Redesigning a minibinder for a beta-hydroxyacyl-ACP dehydratase

An aspartate sits on a helix of this Bdellovibrionota beta-hydroxyacyl-ACP dehydratase, a polar residue in a site that also offers aromatic and aliphatic side chains. The binder is a helical protein of 66 residues. All structures and outcomes here are computed by a model, and real binding may differ.

Target sequence: MINPQKIFTFTPGATSWKVPKDLPYFEGHFPDNPILPAVAILDMIQQYLIHQDPSLKGSFLTIKSAKFTEIVRPEDTLTINVNFDSASKFWTVNVQNQNEVVVCKTVLQII

Starting binder: SEEEEFRRLLKRLRKLYEKYGPVSQVLSKVVKRAEEIAEEVEAGSVDKEDLEEIIILAKAVLENGN

A model of the two together, with the target as the first chain:
Amino acid sequence: MINPQKIFTFTPGATSWKVPKDLPYFEGHFPDNPILPAVAILDMIQQYLIHQDPSLKGSFLTIKSAKFTEIVRPEDTLTINVNFDSASKFWTVNVQNQNEVVVCKTVLQII
Amino acid sequence: SEEEEFRRLLKRLRKLYEKYGPVSQVLSKVVKRAEEIAEEVEAGSVDKEDLEEIIILAKAVLENGN
């Protein structure tokens, strides 16, 4: 049984996640040059939203747009900023690293 | 055409699923939806908005060169 809550663990009261060195996402990605793939960042965002609001568990979070602008490596600290727009019903998500460099911007909708 | 683009993306999604399907919930859900859309394309009944949406989802999870 794969438990994404054990992979994407958030510090209580915090909005950040430190990337562990030994994630399954790093296998073969890439030898001696571990880089966190886009699917892992999207999984992190989904689990963050569920952690903030457990009623979202099991919901389908569709991606309306996504842009990945900085490489993420083990031990980077990712800070997640989320804004819900009630007019559009979209979540706007901004992810930054420990140097305040934007890693990812996504727009999500819950269906 | 969007159907040709979708078919190319679907091949890439299936290969990515072989690698990350066991661990990625987002990828698994996108692939499941893409397979449903593939059935609609085969039946000639695909909704254009559904096709446009799955193309966006596929591109997001297939992003290379992070």

Initially, binder residues Ser24, Gln25 and Val26 hydrogen-bond to target Asp43. The first helix lies against target Tyr25, and the third against target Phe60 and Ile63. Each candidate is built on, and compared with, the best design so far, called the baseline. Residues are the binder's unless marked as the target's.

1. Swap in Val23Ile + Val30Ala and the binder is predicted to bind more strongly. Ile23 keeps valine's packing on target Pro24 and Tyr25 and also reaches target Ile2, plausibly through its extra carbon. Position 30 has no steady contact either way. Arg33 now meets target Phe60. The pair becomes the baseline, though neither mutation can be credited alone.

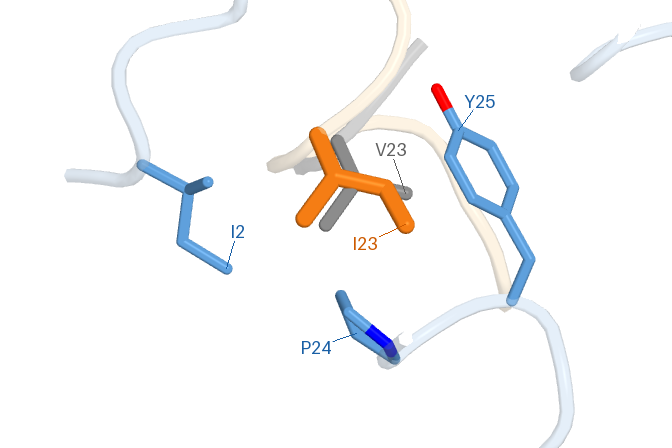
Val23Ile beside target Ile2, Pro24 and Tyr25, with the old side chain gray, the new one orange and target residues blue. Here and below, any dashes link polar atoms that lie close in one sampled model; the discussion ignores those that don't recur across predictions.

2. Arg33Leu + Ile56Met + Val61Phe likely disfavors complex formation, according to the model. Phe61 extends from target Val39 to Leu42 and Ile63. However, Leu33 loses target Phe60, and Met56 leaves target Ile63 to graze Lys64. These losses may outweigh the ring's added packing.

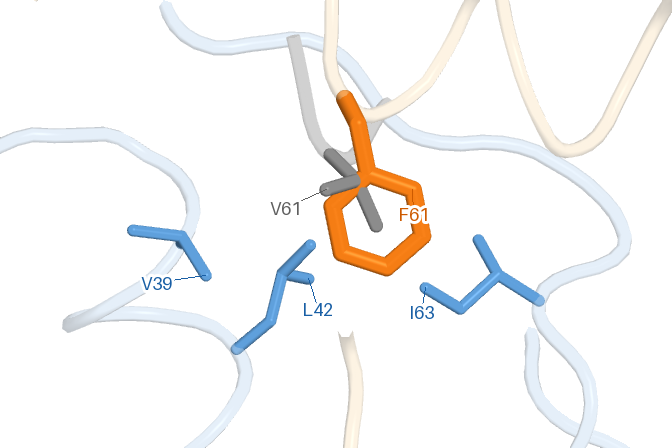
Val61Phe with target Val39, Leu42 and Ile63.

3. For Leu57Phe + Ala60Ser, the model expects binding to hold roughly level. Phe57 keeps target Ile63 but loses Phe60, while the polar Ser60 only brushes target Ile63, where alanine packed. A new contact between Glu53 and target Thr62 may compensate. The baseline stays.

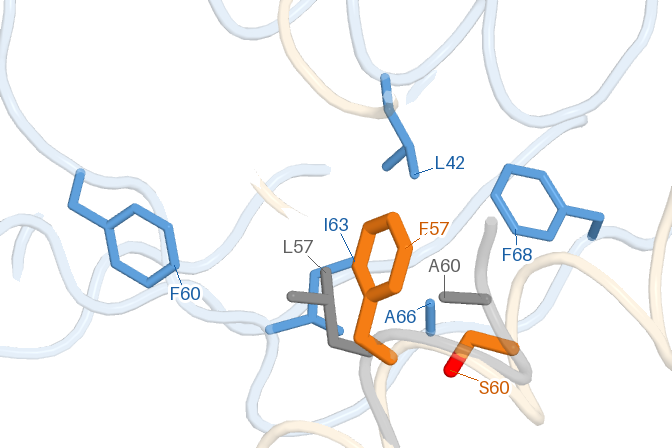
Leu57Phe + Ala60Ser near target Phe60, Ile63 and Phe68.

4. Under the Ile56Phe + Ala60Phe variant, interaction with the target is predicted to be strongly disfavored. Both positions abandon target Ile63, with the rings settling on target Lys64 and Ala66. The salt bridge from Glu53 to target Lys64 also breaks. Together, the rings seem too bulky for this face of the helix.

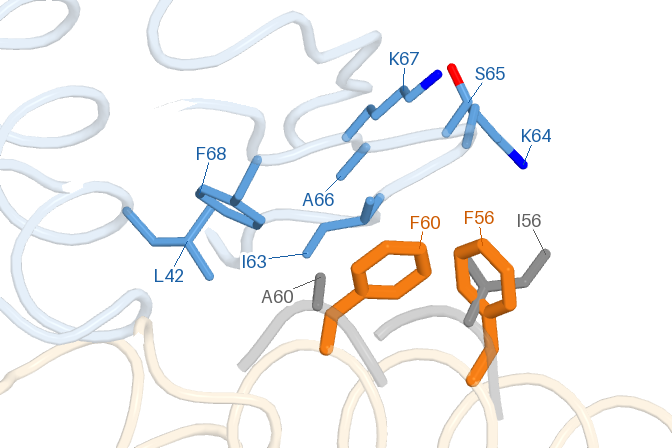
Ile56Phe + Ala60Phe near target Ile63, Lys64 and Ala66.

5. Ser24Leu + Gln25Tyr in the binder is expected to lower affinity sharply. The model finds no reliable placement, so new contacts cannot be read. Both original residues hydrogen-bond to target Asp43, Gln25 through its backbone. Leucine lacks serine's hydroxyl, which is one possible cause.

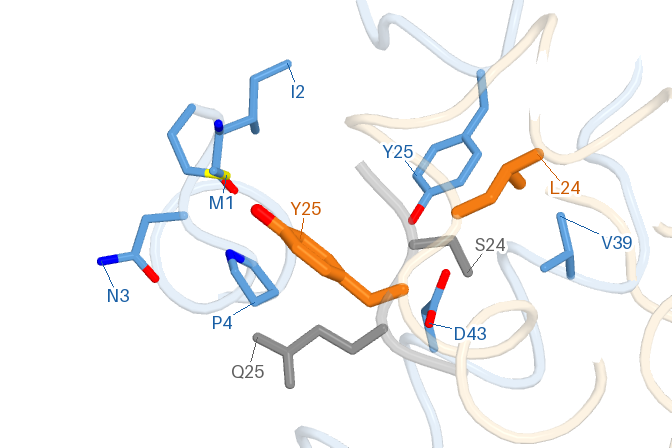
Ser24Leu + Gln25Tyr laid onto the earlier pose, near target Pro4, Tyr25 and Asp43.

6. With Ile23Ala + Arg33Tyr + Glu63His swapped in, predicted binding is much weaker. Ala23 retains target Ile2 but loses Pro24 and Tyr25, and Gln25 loses its backbone bond to target Asp43. Tyr33 and His63 preserve their predecessors' packing, and His63 adds a backbone bond to target Ala38. That leaves the shortened side chain at 23 as the leading suspect.

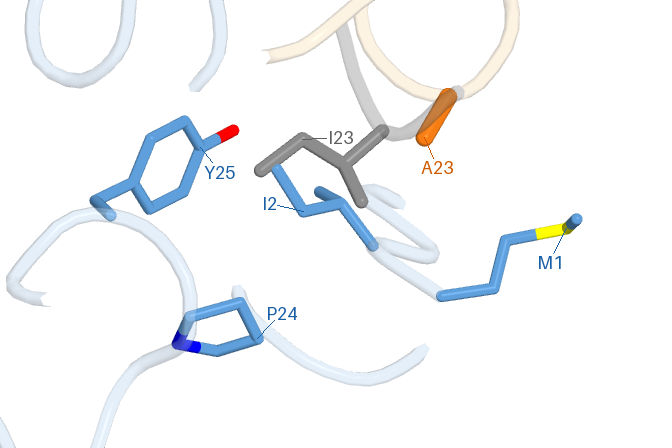
Ile23Ala with target Ile2, Pro24 and Tyr25.

7. Pro22Lys + Ser28Ala likely favors complex formation in the model. Pro22 only skims target Met1 and Ile2, whereas Lys22 makes a backbone-to-backbone hydrogen bond with target Ile2. Proline has no amide hydrogen to donate, so its removal may matter more than lysine's charge. Ala28 adds a faint touch on target Met1. Both mutations join the baseline.

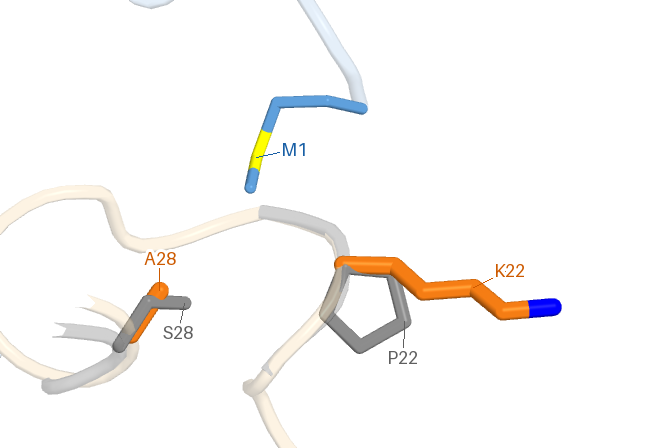
Pro22Lys + Ser28Ala near target Met1.

8. For Lys19Asn + Glu63Asp, the model expects binding to fall. Asn19 loses lysine's light contact with the target loop from Glu27 to His29. Asp63 keeps target Phe68 but gives up both packing and a backbone bond with target Ala38. The charge at 63 is unchanged, suggesting that length matters there.

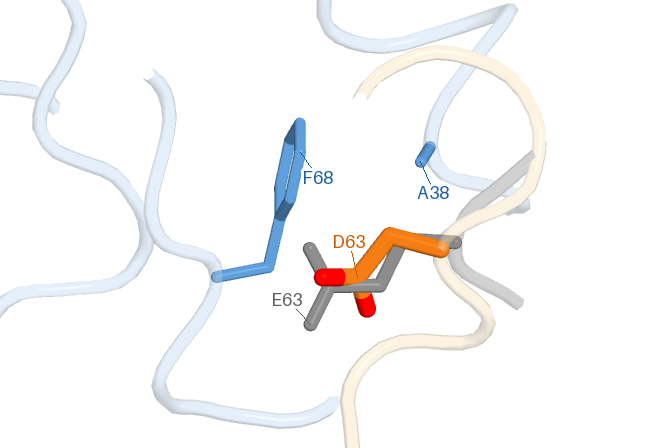
Glu63Asp with target Ala38 and Phe68.

9. Under Ser24Leu + Leu57Trp + Gly65Ile, the modeled interaction is heavily disfavored. No dependable pose emerges. The hydroxyl facing target Asp43 is removed again, while larger residues replace Leu57, on target Phe60 and Ile63, and Gly65, beside target Pro37. Their separate effects are unknown.

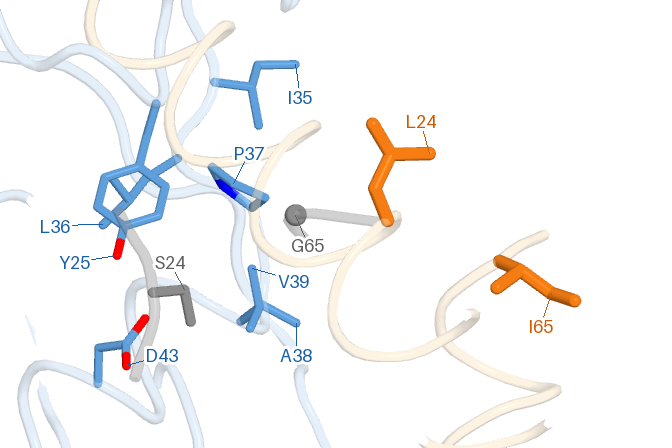
Ser24Leu + Gly65Ile laid onto the earlier pose, near target Pro37, Val39 and Asp43.

10. Ser24Tyr + Val26Arg + Gly65Tyr is expected to reduce affinity greatly. The model cannot settle on a bound arrangement. Val26 normally nestles against target Leu42, Asp43 and Gln46, where a long, charged arginine may not fit. Tyrosine at 24 offers a hydroxyl, but much farther from the backbone than serine's.

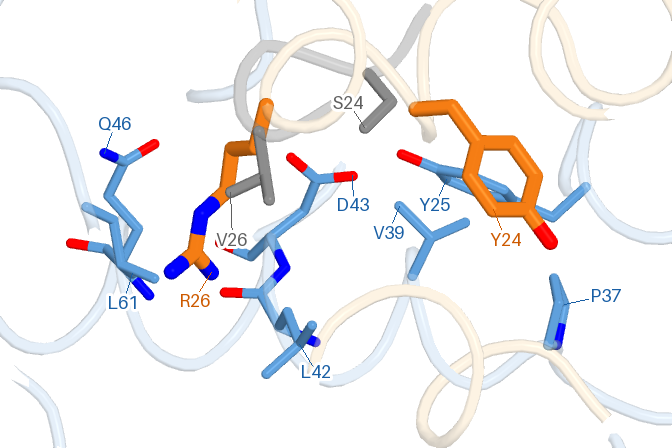
Ser24Tyr + Val26Arg laid onto the earlier pose, near target Leu42, Asp43 and Gln46.

11. Swap in Lys22Leu + Ser24Asp + Leu27Lys and the model predicts a far weaker binder. The pose is again uncertain. Asp24 would put a negative charge beside target Asp43, probably replacing a hydrogen bond with repulsion. Lys27 would bring a charge near the nonpolar target Val39, while leucine at 22 could in principle retain the backbone bond.

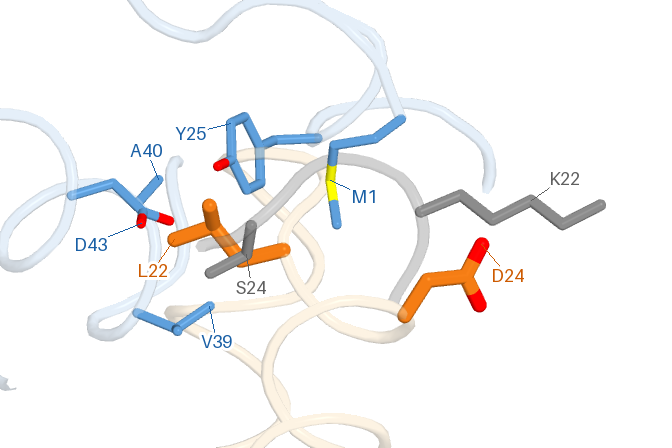
Lys22Leu + Ser24Asp laid onto the earlier pose, near target Met1, Val39 and Asp43.

12. Ser24Thr + Lys29Gln likely disfavors complex formation by a wide margin, as modeled. Thr24 still touches target Asp43, but its hydrogen bond switches to target Tyr25. Gln29 bonds to target Gln46, giving up lysine's bonds to the backbone of target Gly58 and Ser59 and its packing on target Phe60. Tyr20 also loses its bond to target Tyr25. Even conservative mutations appear to disturb this polar network.

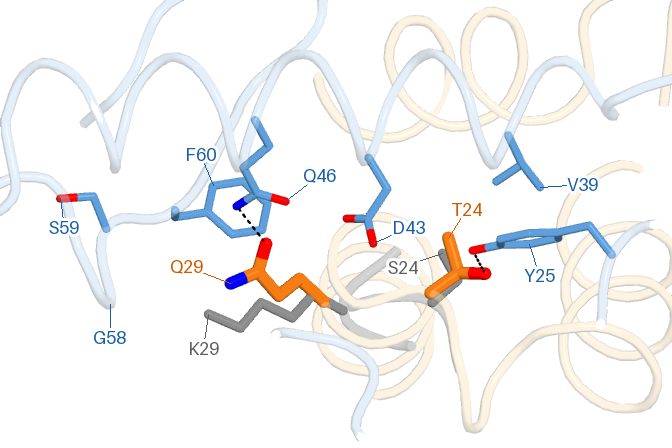
Ser24Thr + Lys29Gln near target Tyr25, Asp43, Gln46 and Ser59.

13. For Gln25Ser + Asn64Leu, predicted binding drops. Ser25 keeps the backbone bond to target Asp43 and adds a hydrogen bond to target Gln46, but loses glutamine's packing on target Pro4. Leu64 makes no lasting contact, where asparagine grazed target His29 and Ala38. Ile56 and Leu57 also lose packing, which the local changes do not readily explain.

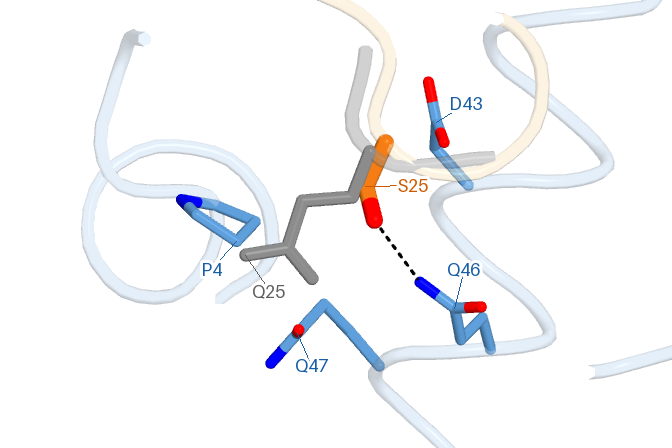
Gln25Ser with target Pro4, Asp43 and Gln46.

14. Under Tyr20Phe + Ile23Lys + Val61Tyr, the computed interaction is strongly disfavored. Lacking a hydroxyl, Phe20 loses the bond to target Tyr25's backbone. Lys23 adds a salt bridge to target Glu27 and Tyr61 reaches target Leu42 and Ile63, yet Lys29 loses its bonds to target Gly58 and Ser59. The added contacts apparently cannot replace the lost ones.

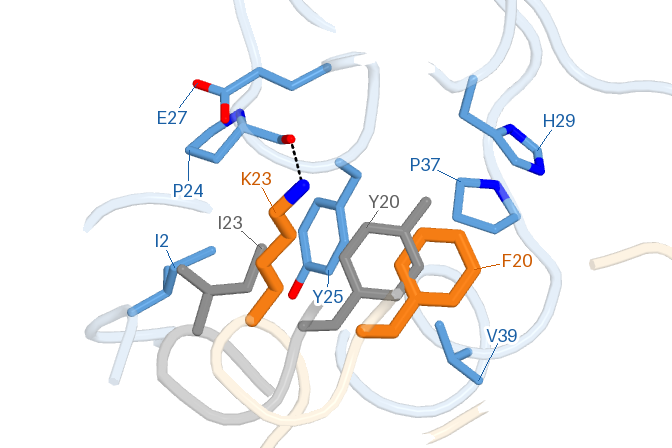
Tyr20Phe + Ile23Lys near target Tyr25, Glu27 and His29.

15. Leu16Tyr + Val61Ile + Gly65Glu in the binder is expected to raise affinity for the target. Tyr16 reaches target Val39, where leucine had no steady contact, and Ile61 maintains valine's packing on that residue. Glu65 turns a marginal contact into a hydrogen bond with target His29. These gains seem to outweigh lost packing from Tyr20, Ile23 and Ala60 on target Val39, Ile2 and Ile63, respectively. All three mutations enter the baseline.

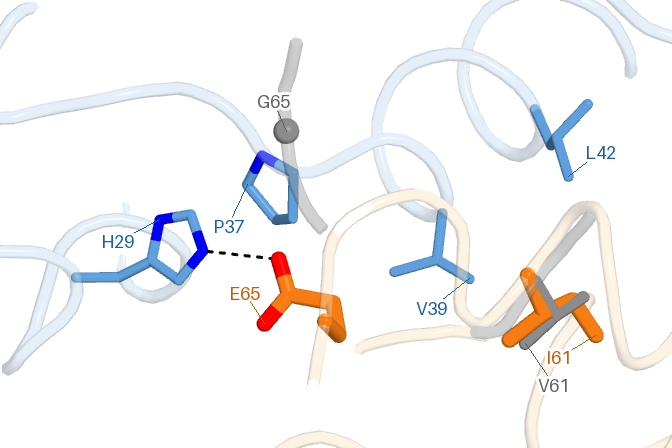
Val61Ile + Gly65Glu near target His29, Pro37 and Val39, with the old binder laid onto the new pose.

16. Swap in Lys22Leu + Ser24His + Leu27Tyr and expected binding is far weaker. No trustworthy pose remains to inspect. Histidine can form hydrogen bonds, but its ring may be too large for serine's place beside target Asp43. Tyr27 could also crowd target Val39.

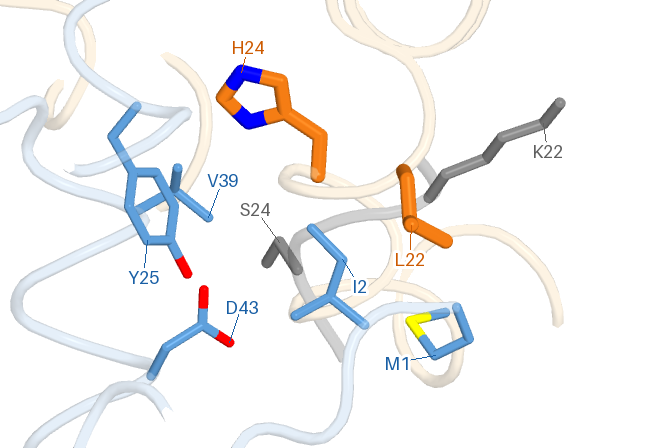
Lys22Leu + Ser24His laid onto the earlier pose, near target Ile2, Tyr25 and Asp43.

The best design is candidate 15, which carries Leu16Tyr + Pro22Lys + Val23Ile + Ser28Ala + Val30Ala + Val61Ile + Gly65Glu. It has a confidently modeled interface and is predicted to bind far better than the starting binder.

Final binder: SEEEEFRRLLKRLRKYYEKYGKISQVLAKAVKRAEEIAEEVEAGSVDKEDLEEIIILAKAILENEN

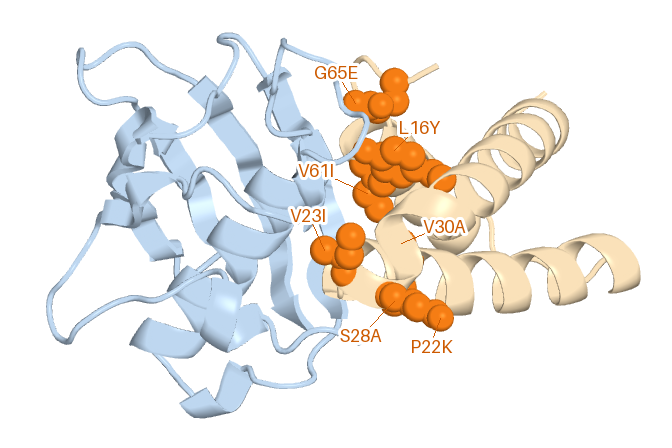
The final complex, with the target pale blue, the binder pale orange and side chains that differ from the start as orange spheres.

Against this target, the predictions favor a compact anchor on target Asp43, made from the Ser24 hydroxyl and the backbones of Gln25 and Val26. Every candidate replacing Ser24 fares far worse, although each carries other mutations too. Around this anchor, the favored polar contacts run from Tyr20 to the backbone of target Tyr25, from Lys29 to that of target Gly58 and Ser59, and from the backbone at 22 to target Ile2. Acidic residues suit positions 53, 63 and 65, facing target Lys64, Ala38 and His29.

For packing, the predictions favor medium aliphatic side chains: Ile23 on target Pro24 and Tyr25, Val26 on target Leu42, Ile56 and Leu57 on target Ile63, and Ile61 on target Val39. Tyr16 also covers target Val39, and Arg33 lies on target Phe60. The results argue against bulk or negative charge at 24, shortening residues 23, 29 or 63, and aromatic rings at 61 or at 56 and 60 together.